# Side chains at the interface of a minibinder and an FHA domain-containing protein

The target is a bacterial FHA domain-containing protein.

Target sequence: MSTAAVMSSGFPGPDRRRHRVYVTRNTEYHFRDGFCVAVRDRRTGDFLRGHLALRRRIHGGLKFYLNGAIVPNPGDPQPGEALYFAYEGRDLVTSPLERVDRPEKVLVESYPPLS

Starting binder sequence: LTLSDVKVTKVISEDGKEIYKARLPLLKTGNELVAFFRSDAIKLSDGSEVFFVAAVESDKNGKLTPLPDYKEPKEVKSYKEALEYILETYNKLQ

Here is the predicted structure of the unmutated complex.
């Protein structure tokens, strides 16, 4: 019995590196190659068609301090920061990021077509 | 530029927060100076009300970048002073 086999993949495939899920309080933002390709309601499990974030990249995070300051983070958003999407004067700020996951292949295969 | 030239828009917030974005175009790079702040003041223990303002640069595609001389959020006493700080920061960057 080998712990190396349990560690499983020293060899992640390209598809595993390409996909991420940014999970906020109510919403999952599913990404491929840094672009949002699906948005899912966490309560219902339904994919949301026509969501403003679709086809966009994350442009940073916003950290909300207890003293009321809103401080942009230009880098990749960290847990506790809202996702920020810049979109032609219709910018979007999410609820705070809870975690970033790697989706299962079967989930990725279920993403609806972009409209 | 004057205070009236600072464009302020409401940001769409999925959890209903009141968030405003101030923007000024930077002529040297074609980027923008942007700042985010709450619409309401924060009440301190001595009864005074303050705002905190933090600014960054945004490129043409909306990607945020740090300002050359990164600063901590600025504490100001009014919405007008928040806009004045943003304009002052803009003038330093040209």

All structures here are computed, so every effect on binding is a prediction rather than a measurement.

## The surface around target Pro74 and Ile70

Step 1 makes the edit L64A in the starting design, our first parent. Binder Leu64 lies in strand 6 and rests against target Pro74 and Tyr84. The variant is predicted to bind worse, and the parent stays. Alanine only grazes Pro74 and no longer reaches Tyr84. A methyl group is probably too short to cover these rings as leucine does.

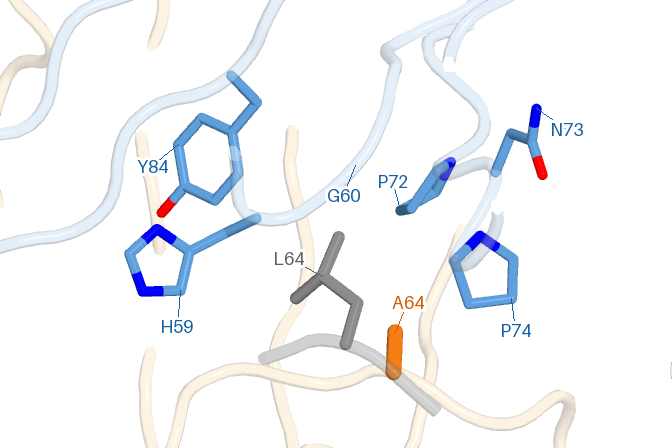
L64A near target Pro72, Pro74 and Tyr84, with the old side chain in gray, the new one in orange and target residues in blue. Throughout, dashed lines are the polar contacts of just the one model drawn; the discussion ignores those that don't recur across predictions.

Step 2 tries L64S, putting a small polar residue in place of the same leucine beside target Pro74 and Tyr84. The modelled interface deteriorates, so leucine remains. Serine meets Pro74 but misses Tyr84. Both small replacements give up the tyrosine, which suggests that reaching it is part of what leucine contributes.

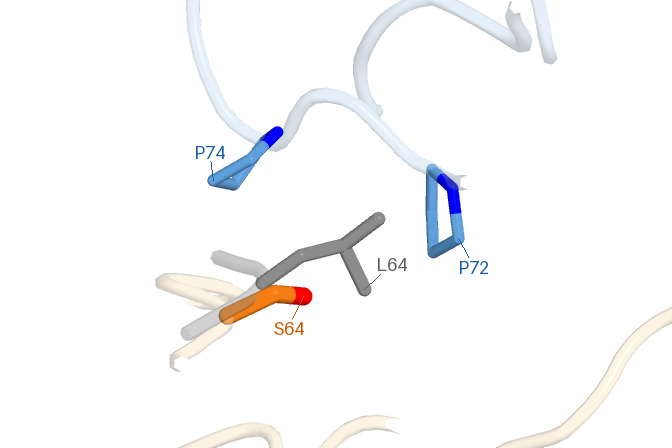
L64S beside target Pro72 and Pro74, with the old binder superimposed on the new pose.

Step 3 combines R38Q/A54P. Binder Arg38, in strand 3, touches target Ile70, while binder Ala54, in strand 5, touches target Val71. Predicted affinity is about the same, and neither edit is kept. Gln38 contacts target Phe64 and Gly68 as well as Ile70, whereas Pro54 leaves Val71 and only brushes target Pro72. In strand 1, binder Ser13 replaces Val11 against target Val93, and binder Ile12 loses target Arg90 and its backbone hydrogen bond to Asp91. Gains and losses may cancel, or both edits may matter little.

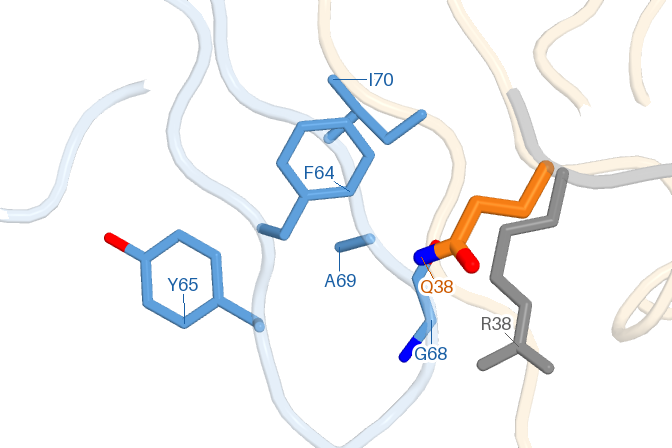
R38Q with target Phe64, Gly68 and Ile70.

Step 4 is F36D. Binder Phe36 projects from strand 3 into a cluster of target residues, Leu62, Ile70, Pro72 and Tyr84. The edit is computed to be strongly unfavorable and is dropped. The binder can no longer be placed reliably on the target, so there are no new contacts to interpret. The likely cause is that aspartate removes a large nonpolar surface and brings a charge that is costly to bury among hydrophobic groups.

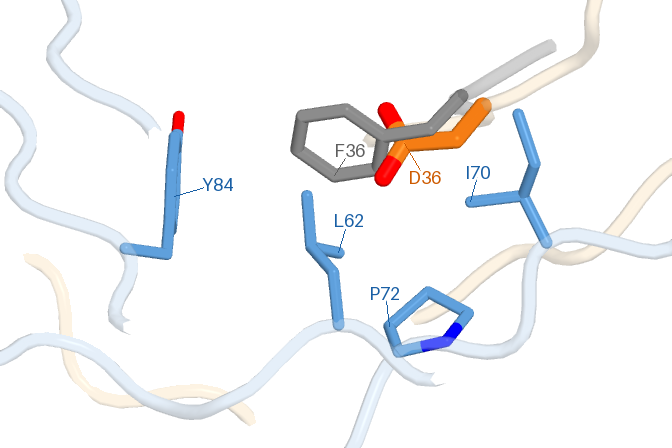
F36D with target Leu62, Ile70, Pro72 and Tyr84.

## Target His59 and the Leu62 cluster

Step 5 introduces N61K in a binder loop, where Asn61 makes a backbone hydrogen bond to target His59. The modelled interface is about as good as before, and the parent is retained. Lys61 has only a glancing contact with His59. The hydrogen bond thus seems to add little, perhaps because water can satisfy the same groups.

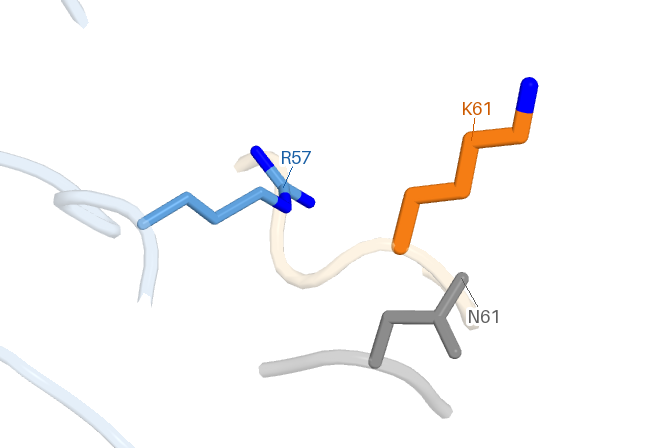
N61K shown with target Arg57.

Step 6 returns to binder Phe36 with F36S, replacing the ring that lies against target Leu62, Ile70, Pro72 and Tyr84. Predicted affinity decreases sharply, and phenylalanine stays. Again the model finds no dependable arrangement of the complex. Since serine is neutral, charge alone cannot explain both results at this position. What aspartate and serine share is the absence of a large hydrophobic side chain.

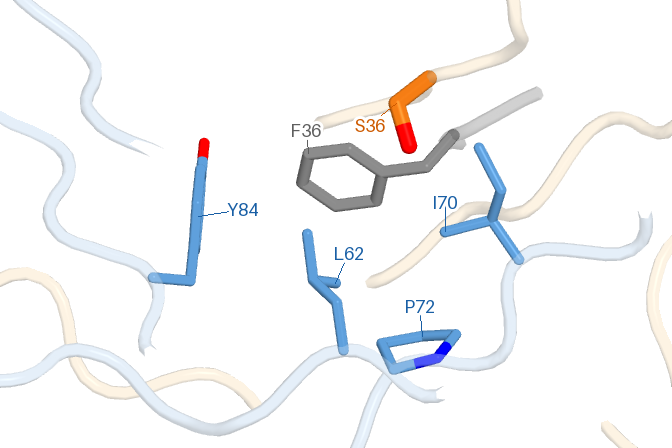
F36S with target Leu62, Ile70, Pro72 and Tyr84.

## Along the target from Asn67 to Pro74

Step 7 places F52P in binder strand 5, where Phe52 leans on target Asn67 and Ala69. This variant is predicted to bind better and becomes the parent. Pro52 keeps Ala69 and exchanges Asn67 for target Gly68. A compact ring may sit well against such small residues, although the contacts do not establish the cause. Strand 1 also rearranges its contacts, but the same rearrangement brings no net benefit in step 3.

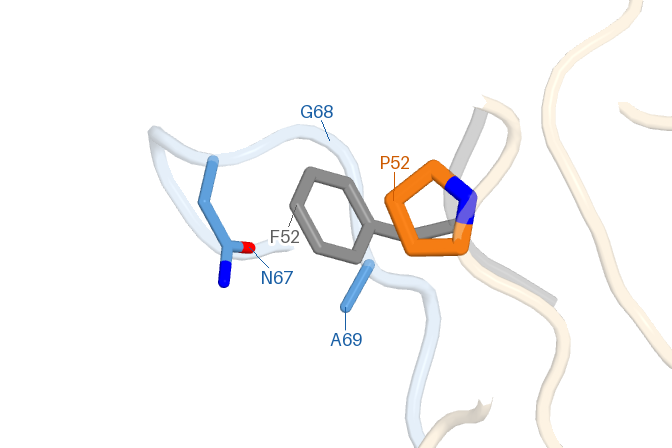
F52P against target Asn67, Gly68 and Ala69.

Step 8 makes T65V in strand 6, where binder Thr65 only skims target Pro74. The modelled interface improves, and Val65 is carried forward with Pro52. Valine touches Pro74 just as lightly, so the contacts do not explain the gain. Swapping a hydroxyl for a methyl preserves the compact, beta-branched shape that suits strands, and the less polar version may better support the binder's own sheet.

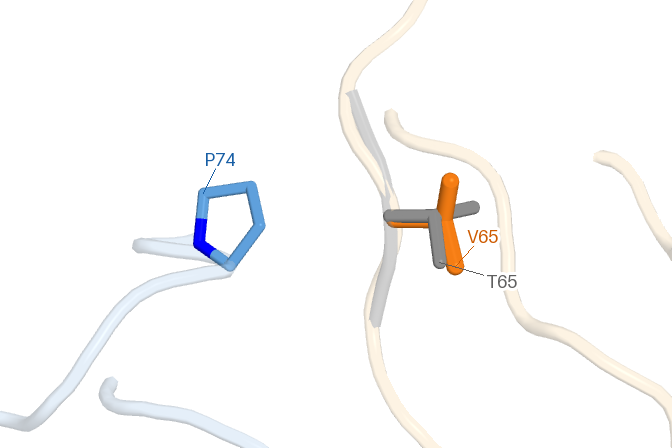
T65V next to target Pro74.

Step 9 tests R38H. In the current parent, binder Arg38 lies along target Gly68 and Ile70. The edit is computed to be roughly neutral and is not adopted. His38 keeps those contacts, adds target Phe64 and forms a hydrogen bond to the Gly68 backbone, while binder Val11 regains target Val93. More contacts need not raise predicted affinity, possibly because a new hydrogen bond must repay the cost of shedding water.

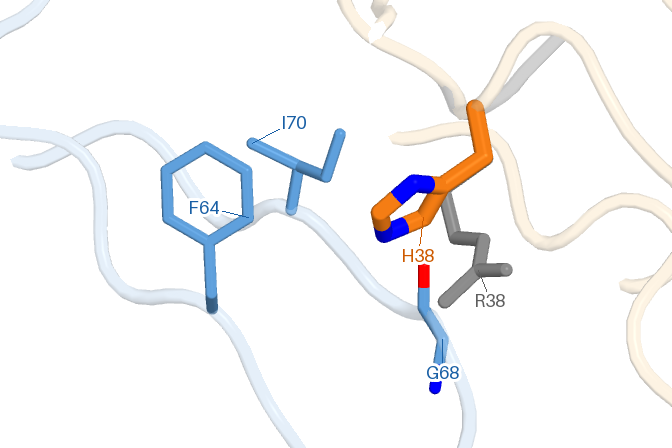
R38H among target Phe64, Gly68 and Ile70.

Step 10 brings P73T to a binder loop, where Pro73 sits against target Ala69 and Val71. Predicted affinity decreases, and proline is kept. Threonine makes only faint contact with either residue. Proline probably offers both a nonpolar surface suited to these side chains and a restrained backbone that holds the loop near them.

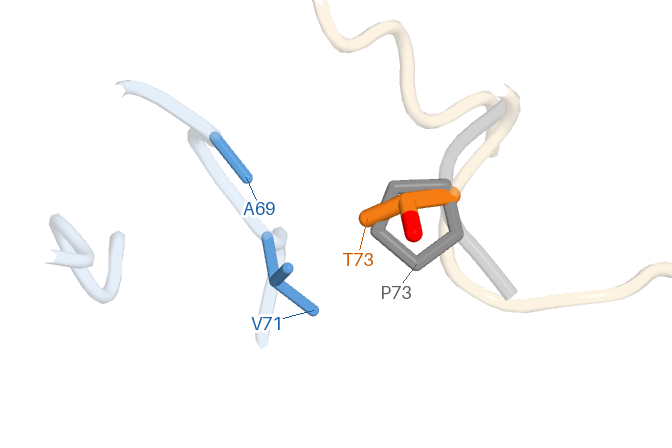
P73T beside target Ala69 and Val71.

## The target loop around Val93 and its neighbors

Step 11 is S13E, in binder strand 1, where Ser13 touches target Val93. The edit is computed to be unfavorable, leaving the parent unchanged. Glu13 still meets Val93, as binder Val11 now does, and binder Ile12 gains backbone hydrogen bonds to target Asp91 and Val93. However, binder Glu14, Asp15 and Lys17 lose contact with target Leu92, Ser95 and Phe64, respectively. The long side chain may shift this segment, though the contacts alone do not show why the trade is costly.

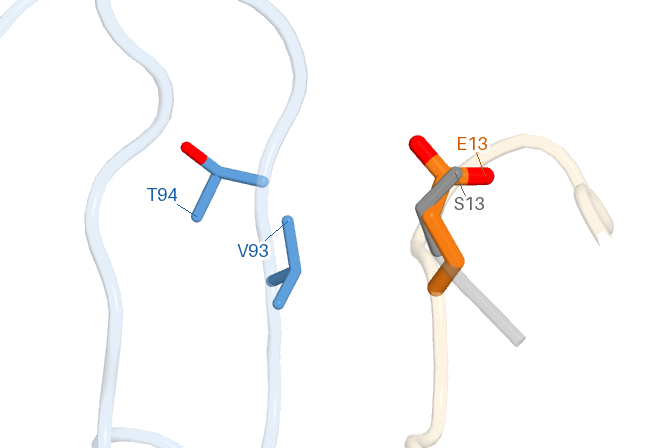
S13E near target Val93 and Thr94.

Step 12 pairs D15L/L64M. Binder Asp15, in a loop, touches target Ser95. Binder Leu64 now contacts target Gly60, Pro74 and Tyr84 and shares a backbone hydrogen bond with His59. The modelled interface deteriorates greatly, and both edits are discarded. Each new residue keeps the old contacts, with Leu15 adding target Phe64 and Met64 adding target Pro72. Binder Val11 and Ile12 gain contacts too, but Ser13 loses target Val93 and Lys17 loses Phe64. Leu15 may displace the lysine, or flexible methionine may fit less well than leucine; the pair does not separate these possibilities.

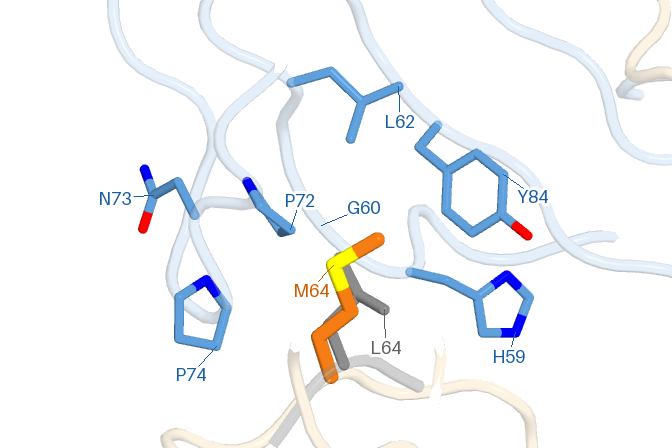
L64M with target His59, Gly60, Pro72, Pro74 and Tyr84.

Step 13 applies S13D/P52Y. Binder Ser13 meets target Val93, and binder Pro52 meets target Gly68 and Ala69. Predicted affinity hardly moves, so the parent stands. Asp13 holds on to Val93, and Tyr52 touches target Asn67 and Ala69, as phenylalanine did. Binder Glu14 gains a hydrogen bond to target Thr27 and a contact with Ser95, while the contacts lost in step 11 disappear again. Those losses are evidently not always decisive. The new hydrogen bond might compensate, but neither edit can be judged alone.

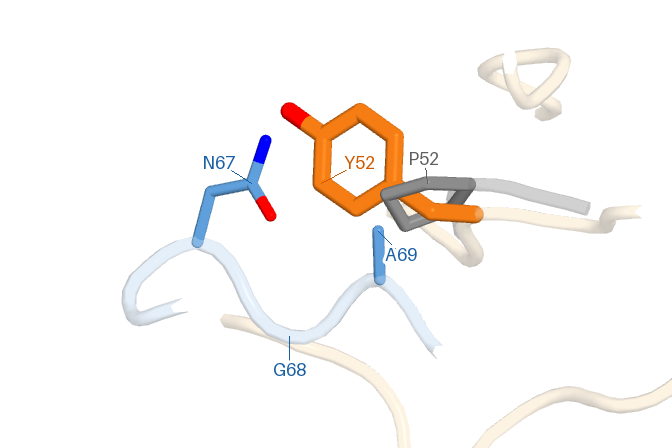
P52Y against target Asn67, Gly68 and Ala69.

## The hydrophobic face from target Leu62 to Tyr84

Step 14 makes I19L/F36W. Binder Ile19, in strand 2, contacts target Phe64, Ile70 and Val93, and binder Phe36 contacts target Leu62, Ile70, Pro72 and Tyr84. The variant is predicted to bind worse and is set aside. Trp36 reaches the same residues as phenylalanine, but Leu19 loses Val93. The cost could come from leucine's different branching, from crowding by the larger indole ring, or from both.

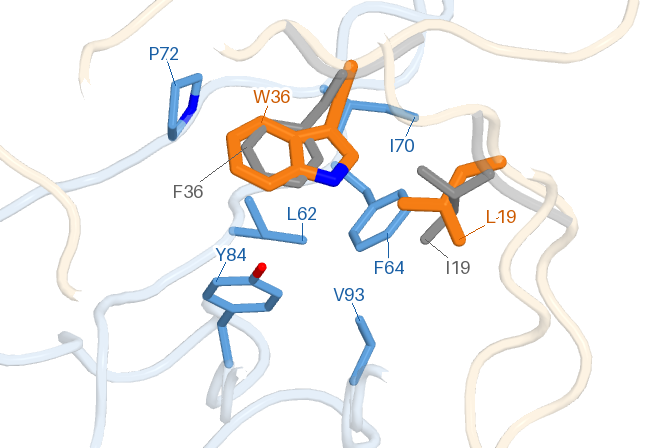
I19L/F36W among target Leu62, Phe64, Ile70, Pro72, Tyr84 and Val93.

Step 15 tries V11K/F36I. Binder Val11, in strand 1, touches target Asp91, and Phe36 occupies its usual place among target Leu62, Ile70, Pro72 and Tyr84. There is a large decrease in predicted affinity, and neither edit survives. Lys11 touches Asp91 without forming a salt bridge. Ile36 retains only Ile70, and binder Leu64 slips off target Gly60. Lysine may share the blame, but the earlier single edits at position 36 point toward loss of the ring. Hydrophobicity without sufficient reach appears inadequate here.

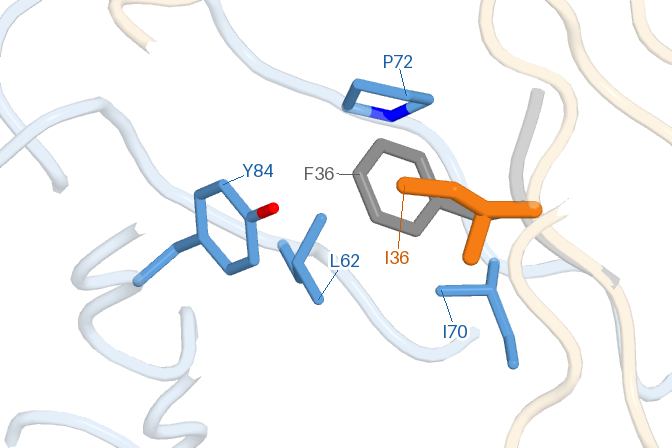
F36I with target Leu62, Ile70, Pro72 and Tyr84.

Step 16 introduces V65F where binder Val65 lightly touches target Pro74. The edit is computed to be highly unfavorable, and valine stays. Phe65 itself still only grazes Pro74, but its neighbors suffer. Binder Lys63 loses a hydrogen bond to the Pro74 backbone, and binder Leu64 loses both its backbone hydrogen bond with target His59 and its contact with Gly60. The bulky ring probably disturbs the placement of strand 6, which would explain how a residue with so little direct contact can matter so much.

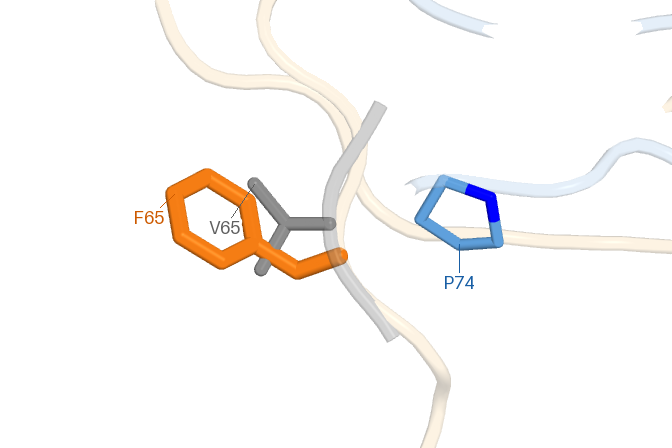
V65F next to target Pro74.

## The flanks near target Tyr29, His59 and Phe64

Step 17 combines E14D/A55L. Binder Glu14, in a loop, hydrogen bonds to target Tyr29, touches Leu92 and Thr94, and pairs its backbone with that of Val93. Binder Ala55, in strand 5, just brushes target Pro72. Predicted affinity increases, and both edits join the parent. Asp14 keeps the backbone pairing and Thr94 but gives up Tyr29 and Leu92, while Leu55 remains at the fringe of Pro72. These contacts do not account for the improvement. The shorter acid may suit the loop, or leucine may stabilize the strand, and neither can be credited separately.

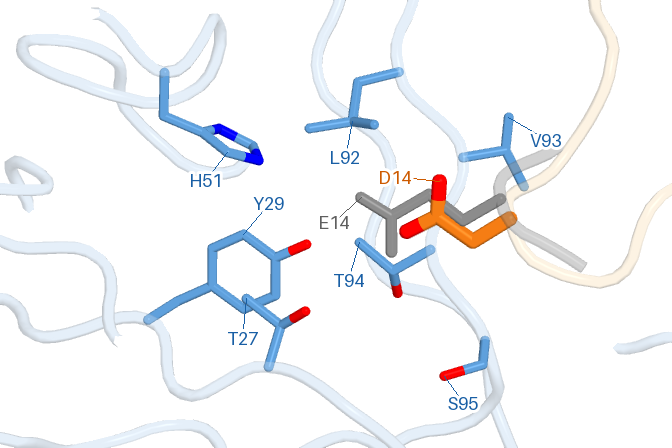
E14D with target Tyr29, Leu92, Val93 and Thr94.

Step 18 tests A54L/K63S. Binder Ala54 now has only marginal contact with target Ile70, Val71 and Pro72. Binder Lys63, in strand 6, lies against target His59 and hydrogen bonds to the Pro74 backbone. The variant is predicted to bind much worse, so the parent is kept. Leu54 rests on Val71, and Ser63 trades lysine's contacts for a hydrogen bond to target Arg57. Binder Asn61 regains its backbone hydrogen bond to His59, while Leu64 loses target Gly60. Serine may be too short to secure strand 6, or the added bulk at position 54 may push the surfaces apart.

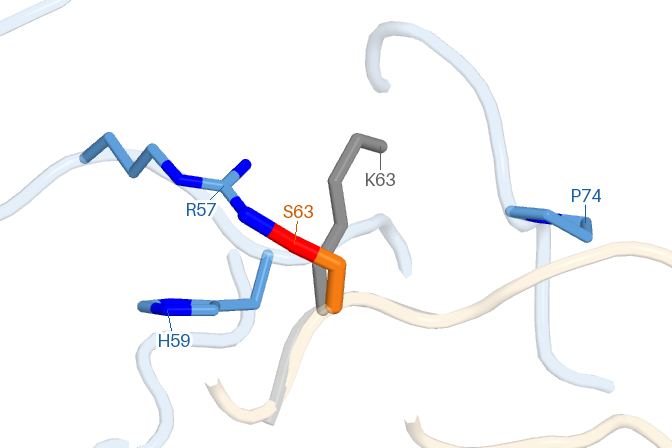
K63S near target Arg57, His59 and Pro74.

Step 19 makes K17R/V65I. Binder Lys17, in strand 2, lies against target Phe64, and binder Val65 skims target Pro74. The modelled interface neither improves nor deteriorates appreciably, and the edits are not carried forward. Both new residues keep the old contacts. Binder Asp14 gains a hydrogen bond to target Tyr29, and Leu64 loses target Gly60. The pair is probably tolerated because it preserves a long cationic side chain at 17 and a beta-branched hydrophobic one at 65.

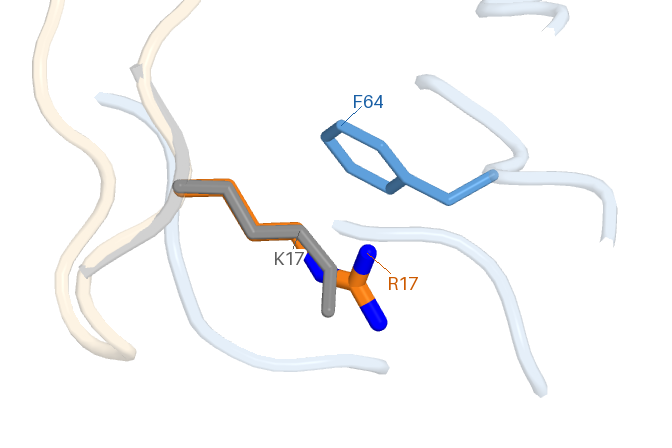
K17R against target Phe64.

## The interface as a whole

The best design is the parent from step 17, which carries E14D/F52P/A55L/T65V. It is predicted to bind far better than the start, and its interface is modelled with confidence.

Final binder sequence: LTLSDVKVTKVISDDGKEIYKARLPLLKTGNELVAFFRSDAIKLSDGSEVFPVALVESDKNGKLVPLPDYKEPKEVKSYKEALEYILETYNKLQ

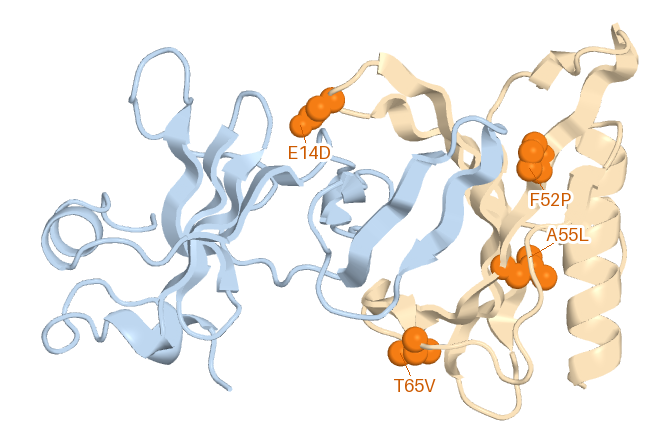
The whole final complex, with the target in pale blue, the binder in pale orange and side chains that differ from the start as orange spheres.

The predictions favor a binder that covers the target's hydrophobic face with side chains of the proper reach. Binder Phe36 is central, spanning target Leu62, Ile70, Pro72 and Tyr84. Binder Leu64 extends the cover to target Pro74, Ile19 links target Phe64 and Ile70 to Val93, and Pro52 and Pro73 suit the surface around target Ala69.

Polar contacts border this face. The backbones of binder Asp14 and Leu64 pair with target Val93 and His59, and binder Lys63 reaches the Pro74 backbone. Binder Lys21 hydrogen bonds to target Tyr84 and forms a salt bridge with Asp91, while binder Asp15 pairs with target Arg25, although no step isolates these interactions. Position 65 favors a compact, beta-branched hydrophobic residue, and positions 38 and 61 accept the other polar residues tried.

The predictions argue against small polar residues at binder position 36, short side chains at 64, phenylalanine at 65, threonine at 73 and glutamate at 13. They favor preserving the hydrophobic fit and the seating of strand 6 over simply adding contacts.